User: The target is a peptidase A2 domain-containing protein from the Parcubacteria group.

Target sequence: MIVYRYKRGDDGTLRPVADVILAIGKQQVEVSFYIDSGADITLIPLQFGRALGFKHAQNEIKEIHGVSGAGVPYVERKVKMKFGAQWYLVTIAWALIEEVPPLLGRRDIFPEFRITFDETRRRIEFREAV

Starting nanobody, numbered sequentially: QVQLQESGGGLVQAGGSLRLSCAASGRLSDFNLVGWYRQAPGKERELVATISRSDITNYADSVRGRFTIARDNAKNTVYLQMNSLNPEDTAVYYCNAVRYKGYFLSGKNYWGQGTQVTVSS

Predicted complex (target, then binder):
Amino acid sequence: MIVYRYKRGDDGTLRPVADVILAIGKQQVEVSFYIDSGADITLIPLQFGRALGFKHAQNEIKEIHGVSGAGVPYVERKVKMKFGAQWYLVTIAWALIEEVPPLLGRRDIFPEFRITFDETRRRIEFREAV
Amino acid sequence: QVQLQESGGGLVQAGGSLRLSCAASGRLSDFNLVGWYRQAPGKERELVATISRSDITNYADSVRGRFTIARDNAKNTVYLQMNSLNPEDTAVYYCNAVRYKGYFLSGKNYWGQGTQVTVSS
Repeated sequence: MIVYRYKRGDDGTLRPVADVILAIGKQQVEVSFYIDSGADITLIPLQFGRALGFKHAQNEIKEIHGVSGAGVPYVERKVKMKFGAQWYLVTIAWALIEEVPPLLGRRDIFPEFRITFDETRRRIEFREAV
Repeated sequence: QVQLQESGGGLVQAGGSLRLSCAASGRLSDFNLVGWYRQAPGKERELVATISRSDITNYADSVRGRFTIARDNAKNTVYLQMNSLNPEDTAVYYCNAVRYKGYFLSGKNYWGQGTQVTVSS
């Protein structure tokens, strides 16, 4: 079982946050993701993708709507995510702007776990699915 | 609000070493990712090295094994030790720090003003 305590943001709100490692080749970066069951795909802001060595061509740019109420330009990338003791191959959205939150979305990771948002104890729990 | 100030740049002969420092005006432990980028004239700014709050490090392939990033939270400073320098390392080196402390408070991305590193052959 993996457990994370909620973290207080600068707006004063306690939210579920998971600290994970993303890797591709020899590049790696630690990301503090907001756990977001309303997000279909995991999202990283621009600088985290640059730290992983990502570059993009104009013809691969897509838009996500609904994350911030406006369209967010992004590209998809496959990375390894270390979540707990295990590595998972995940598809992420690399946002081409900084003005988005880092979100751990439903794709790839959520199906691996039974997830408990414990608001009373201000913690989030990940148990391997049966 | 947060200011980053680089120091330690200069002129060095090939094969030499330099240590860059980046002092933060805020608490260094508040940043999710800190690191160094560099830009040579006519080229894009490129990754050199990053370090997370948990001391997870990352290096561009061109510097791996020669450069070491470290941080000292007590001094609010991140360091880049650069060994075995070659002329292709000549660039302006920029300190970078990224902070995300709110879902609706979009990421804050801070850059220093840069310090010149020149490696002569």

All structures and outcomes here come from computation, not experiment.

The first round changes the binder's N to A at position 58, Y to T at 103 and N to D at 109. Is this variant predicted to bind more strongly?

Reply: No, it appears to bind far more weakly. Originally, N58 in CDR2 hydrogen-bonds to target Q27 and the backbone of Q28 and A51. In CDR3, Y103 lies against target R15, Y34 and L103 and bonds to D36, while N109 bonds to target E98. The variant cannot be placed reliably, so the cause is uncertain, but alanine cannot make those side-chain bonds and aspartate might repel E98.

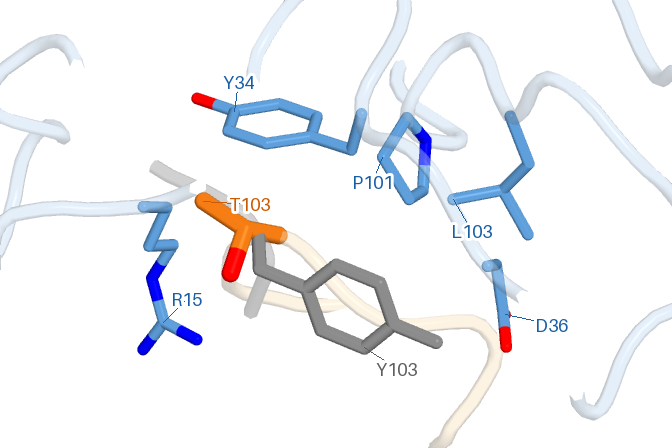
Y to T at 103 near target R15, Y34 and D36, with the old side chain gray, the new orange and target residues blue. Only one of the repeated predictions is pictured each time, with dashes for its possible hydrogen bonds; the text follows the consensus of the predictions, so the two can differ.

User: Does the binder lose affinity with Y to M at position 59 and N to H at 96?

Reply: Yes, predicted affinity falls. M59 keeps the backbone hydrogen bond to target Q27, and H96 rests against target Q47 as asparagine did. The contacts leave the drop unexplained.

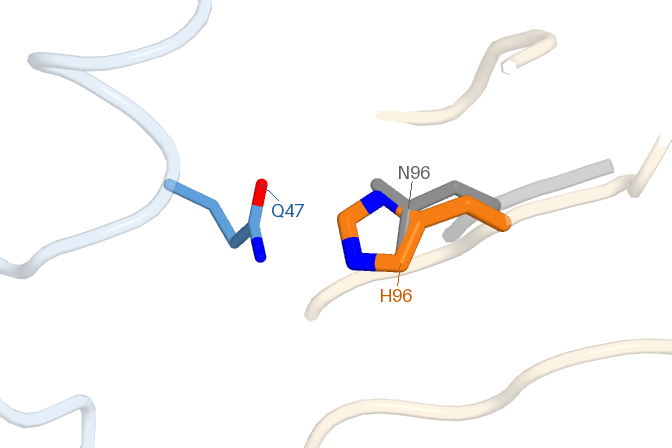
N to H at 96 beside target Q47.

User: Would N to Q at position 32, I to V at 56 and F to G at 104 improve our hit?

Reply: Yes, a predicted improvement, and this becomes the baseline. Q32 in CDR1 settles against target F48, which asparagine only grazed. V56 keeps target Q28 and E30 but leaves I21, and G104 gives up a faint contact with target R15. Binder S106 gains target V100, while binder Y100 loses its bond to E98. Glycine may let CDR3 settle differently, though no substitution can take sole credit.

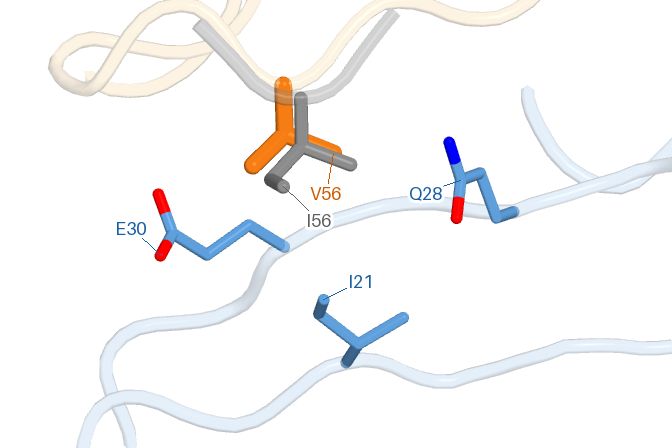
I to V at 56 with target I21, Q28 and E30.

User: What do N to D at position 58, V to I at 98 and G to Q at 107 do to the complex?

Reply: They are predicted to weaken it greatly, leaving no dependable binding arrangement. In the baseline, V98 touches target Q47 and G107 shares a backbone hydrogen bond with target E98, so larger residues might crowd either spot. Aspartate matches the shape of N58 but lacks its hydrogen-donating amide.

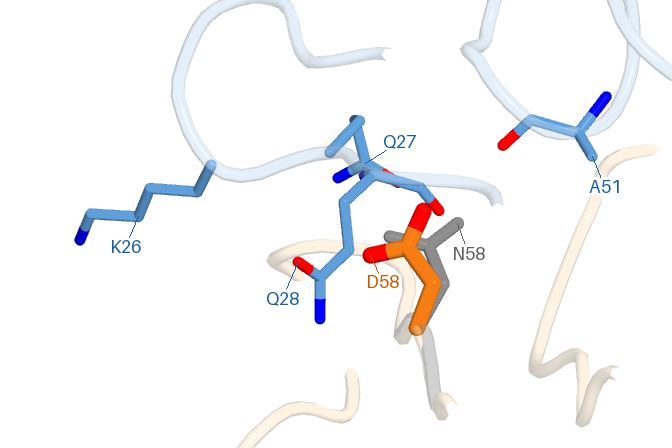
N to D at 58, overlaid on the earlier pose, near target Q27, Q28 and A51.

User: If the baseline acquires L to I at position 28 and L to E at 105, which way does binding move?

Reply: Upward, the predictions say, and both carry forward. Neither leucine has a lasting target contact, nor does I28. E105, however, forms a salt bridge with target R15, plausibly outweighing its closeness to the negative D11. Binder Y103 also gains contact with target G9.

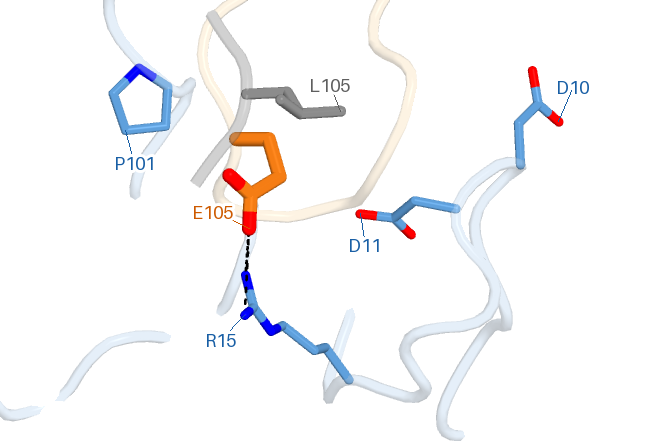
L to E at 105 near target D10, D11 and R15.

User: Is a variant with L to T at position 33, T to V at 57 and Y to R at 103 predicted to bind more strongly?

Reply: No, it appears much weaker. Binder L33 covers the hydrophobic target residues V29 and F48, whereas threonine only skims E30 and F48. V57 keeps the backbone bond to target Q28. Y103, by now nestled among target K7, R8, G9, V17 and S32, gives way to an arginine paired with D11. That seems poor compensation, especially as binder R99 loses its salt bridge to target D10.

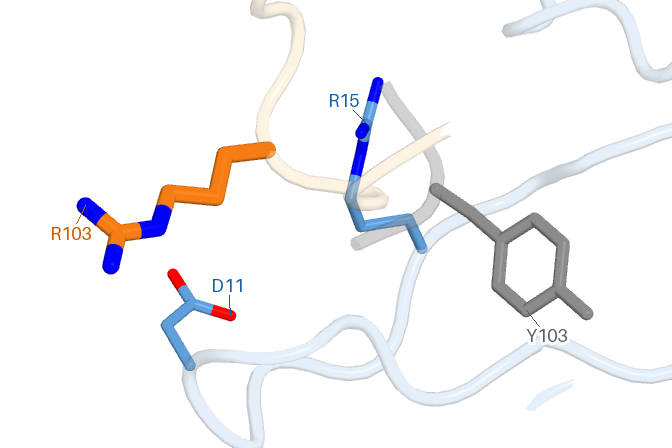
Y to R at 103 near target D11 and R15, with the old binder overlaid on the new pose.

User: Is affinity lost with L to I at position 33, R to Y at 99 and S to E at 106?

Reply: Yes, in the predictions it is. I33 retains target F48 but misses V29. Y99 reduces the salt bridge with target D10 to a hydrogen bond. E106 still touches target E99 and V100, but drops serine's bond to the E99 backbone and brings negative charge to an acidic stretch. Any of these could contribute.

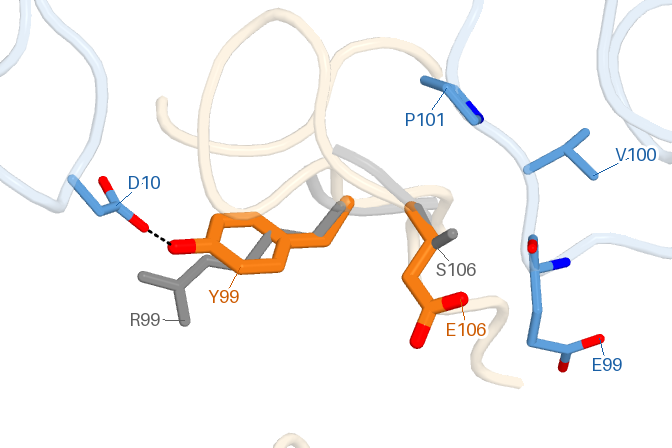
S to E at 106 and R to Y at 99 with target D10, E99 and V100.

User: Would Y to N at position 59 and Y to S at 103 improve on the baseline?

Reply: No, a predicted setback. N59 loses the backbone bond to target Q27. S103 keeps its backbone bond to target R15, but is probably too small to fill the ring's place among K7, R8, G9, V17 and S32. Binder E105 also loses its salt bridge.

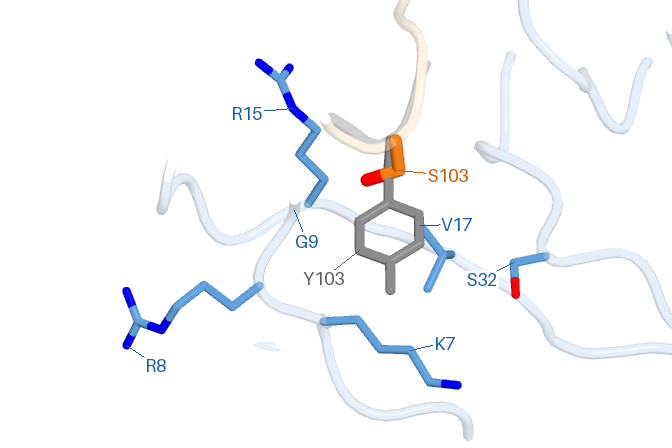
Y to S at 103 among target K7, R8, G9, R15, V17 and S32.

User: How do S to N at position 54, Y to R at 103 and E to D at 105 affect the complex?

Reply: They weaken the modelled complex. N54 keeps serine's hydrogen bond to target E30 and adds one to D19. But R103 abandons tyrosine's contacts and sits near the similarly positive target R15, while the shorter D105 no longer bridges to R15. The CDR3 losses likely outweigh the CDR2 gain.

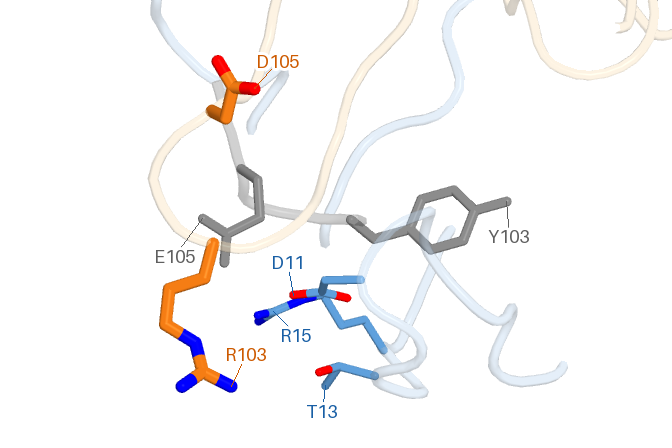
Y to R at 103 and E to D at 105 near target D11, T13 and R15, with the old binder overlaid on the new pose.

User: Where would binding go with R to N at position 53, N to Y at 58 and N to L at 96?

Reply: Sharply downward, most likely, and the predictions settle on no convincing arrangement. Binder R53 has no stable contact to lose, but N96 hydrogen-bonds to target Q47, which leucine's side chain cannot do. Tyrosine is probably too bulky to reproduce the bonds N58 makes with target Q27, Q28 and A51.

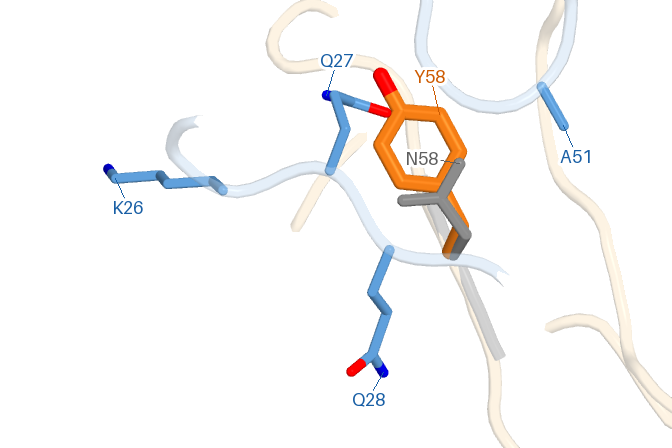
N to Y at 58, overlaid on the earlier pose, near target Q27, Q28 and A51.

User: Is stronger binding predicted with R to S at position 53, G to L at 102 and Y to F at 103?

Reply: No, it appears weaker. Position 53 stays out of contact. L102 meets target Y34, where glycine brushed G9, D11 and T13, and F103 rests only on target R15. Binder K101 loses its backbone bonds to target D10 and D11. The loop seems to shift, so the missing hydroxyl cannot be blamed alone.

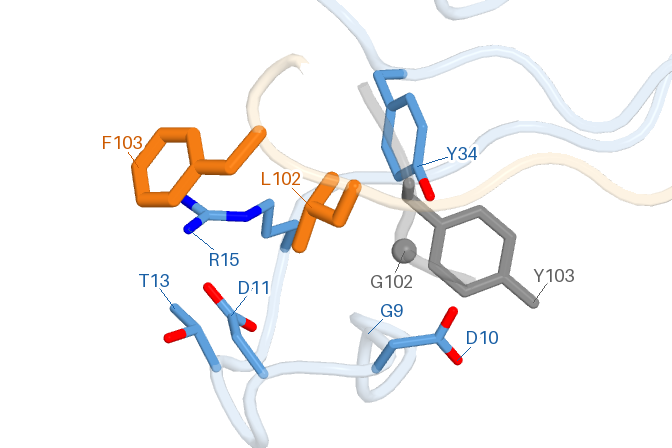
Y to F at 103 and G to L at 102 near target D11, R15 and Y34, with the old binder overlaid on the new pose.

User: Do Y to H at position 59, Y to W at 100 and Y to S at 103 cost affinity?

Reply: Yes, the predicted loss is large. H59 preserves the backbone bond to target Q27. Binder Y100 fits against target P45, F48 and P102 and bonds to E98; tryptophan keeps only P102 and adds Y34, perhaps because it is too wide. S103 trades tyrosine's contacts for a backbone bond to target Y34, and binder E105 loses its salt bridge.

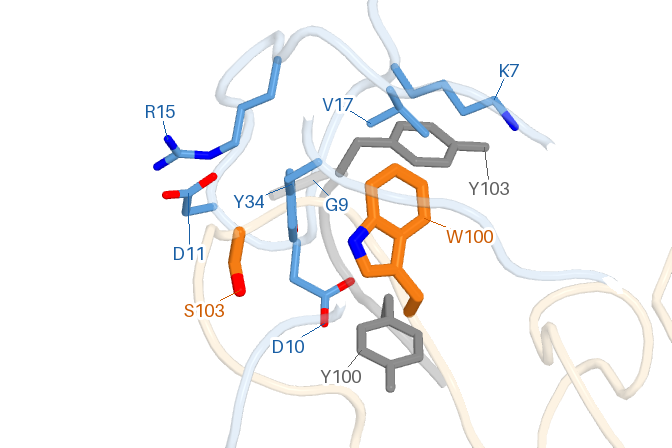
Y to S at 103 and Y to W at 100 near target R15, V17 and Y34, with the old binder overlaid on the new pose.

User: Would L to Y at position 33 and Y to S at 100 give a better hit?

Reply: No, the predictions show a step back. Y33 leaves target V29, lies against Q47 and F48, and bonds to the Q47 backbone. S100 makes no lasting contact, vacating the hydrophobic patch at target P45, F48 and P102. That gap is a plausible cause, along with binder K101 losing its backbone bonds to target D10 and D11.

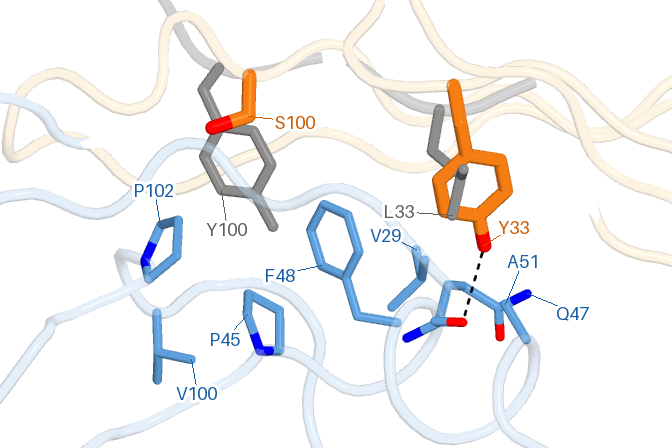
L to Y at 33 and Y to S at 100 near target V29, P45, Q47, F48 and P102.

User: What do D to N at position 30, R to T at 53 and G to E at 104 do to the complex's strength?

Reply: They lower it in the predictions. N30 removes a negative charge near target D10, T53 just reaches target E30, and E104, like glycine, only grazes target R15. More tellingly, binder Y103 moves from target K7, R8 and G9 to Y34 and D36. A side chain at 104 may disfavor the baseline's loop shape.

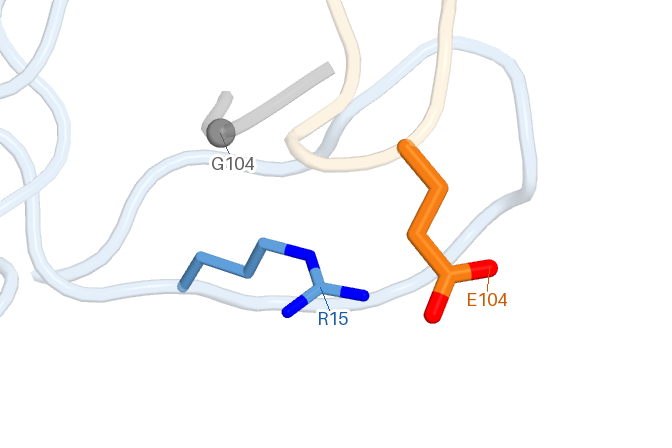
G to E at 104 beside target R15, with the old binder overlaid on the new pose.

User: Suppose the baseline takes L to M at position 33, S to R at 54 and Y to R at 100. Which way does binding move?

Reply: It probably stays flat, so the baseline stands. M33 exchanges target V29 for Q47 and A51, keeping F48. R54 forms salt bridges with target D19 and E30 but approaches the positive K7. R100 loses target F48, yet its long chain still lines P45 and P102 while its tip pairs with E98. Gains and losses may cancel.

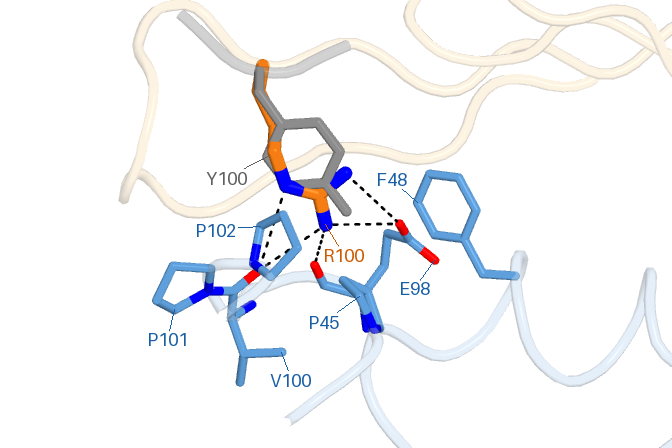
Y to R at 100 with target P45, F48, E98 and P102.

User: Is a variant with N to L at position 58, R to K at 99 and G to H at 107 predicted to bind more strongly?

Reply: No, it appears far weaker and has no trustworthy placement. Lysine keeps the charge that R99 offers target D10, while histidine adds bulk where G107 skirts target E98, E99 and V100. Leucine cannot hydrogen-bond as N58 does. Every variant replacing N58 has fared this way, which implicates it, though other substitutions always came along.

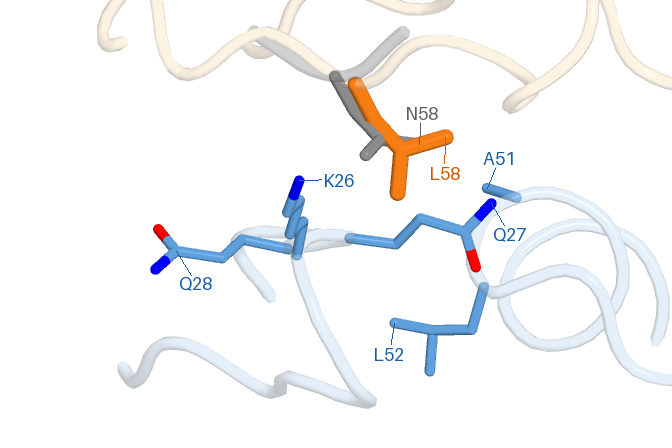
N to L at 58 near target Q27, Q28 and A51.

User: Does affinity drop with Y to F at position 100, S to P at 106 and N to S at 109?

Reply: No, predicted affinity rises, making this the baseline. F100 keeps target P45, F48 and P102 without the bond to E98, suggesting that the hydroxyl is dispensable. P106 stays against target E99 and V100, losing serine's hydrogen bond, and S109 keeps target E98 but leaves Q47. Binder G107 gains a backbone bond with target V100, perhaps because proline stiffens the loop.

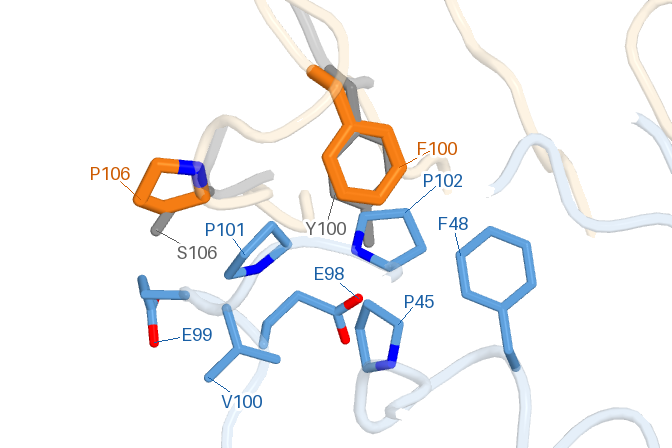
Y to F at 100 and S to P at 106 near target P45, F48, E99, V100 and P102.

User: Would V to I at position 56, G to F at 104 and P to S at 106 improve our hit?

Reply: No, these reversions are a predicted setback. I56 touches target Q28 and E30 just as valine does, S106 loses target V100, and F104 leans on target R15, which glycine only brushed. Binder Y103 again slides from target K7 and R8 toward Y34, and binder N58 loses its bond to target Q27.

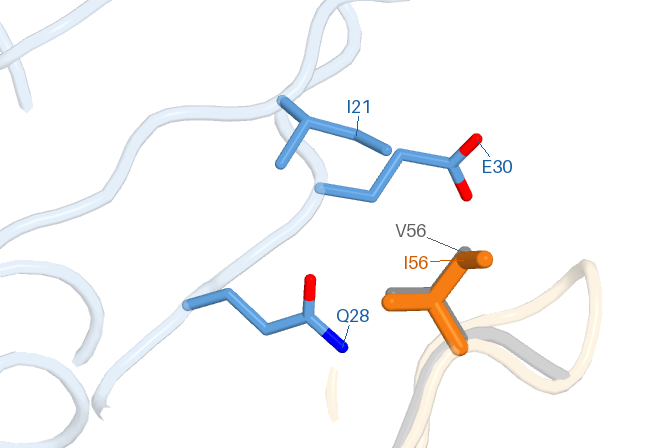
V to I at 56 with target I21, Q28 and E30.

User: Which design is best overall, and what does this target want?

Reply: The best combines the substitutions from rounds 3, 5 and 17, giving the binder I28, Q32, V56, F100, G104, E105, P106 and S109. Its modelled interface is confident, and it is predicted to bind far better than the start.

Final sequence: QVQLQESGGGLVQAGGSLRLSCAASGRISDFQLVGWYRQAPGKERELVATISRSDVTNYADSVRGRFTIARDNAKNTVYLQMNSLNPEDTAVYYCNAVRFKGYGEPGKSYWGQGTQVTVSS

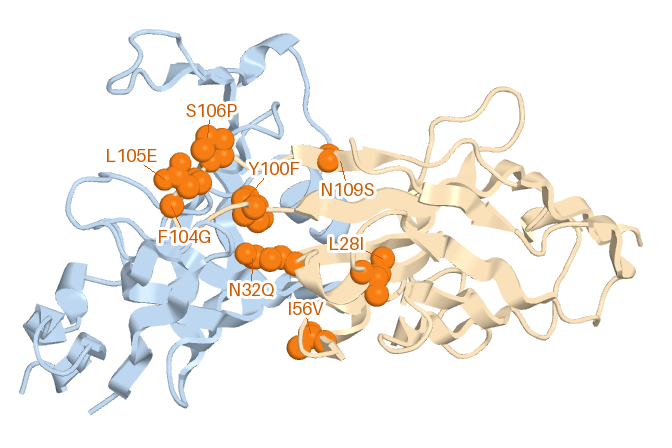
The final complex, with the target pale blue, the binder pale orange and side chains that differ from the start as orange spheres.

Substitutions always came in groups, so each preference is an inference. In CDR2, the predictions favor asparagine at 58, bonding to target Q27, Q28 and A51, flanked by backbone bonds from 57 and 59, with hydrogen-bonding side chains at 52 and 54 facing target E30. They favor leucine at 33 over target V29 and F48, and the polar Y37 and N96 at target Q47.

In CDR3, they favor arginine at 99 for target D10, phenylalanine at 100 against target P45, F48 and P102, tyrosine at 103 beside target K7 to G9, and glutamate at 105 reaching target R15. Glycines at 102, 104 and 107 and proline at 106 appear to support the loop's shape and its backbone bonds to target D10, D11 and V100.

The predictions argue against replacing N58 or Y103, adding bulk at those glycines, or using serine or tryptophan at 100, although arginine there appears tolerable alongside other substitutions.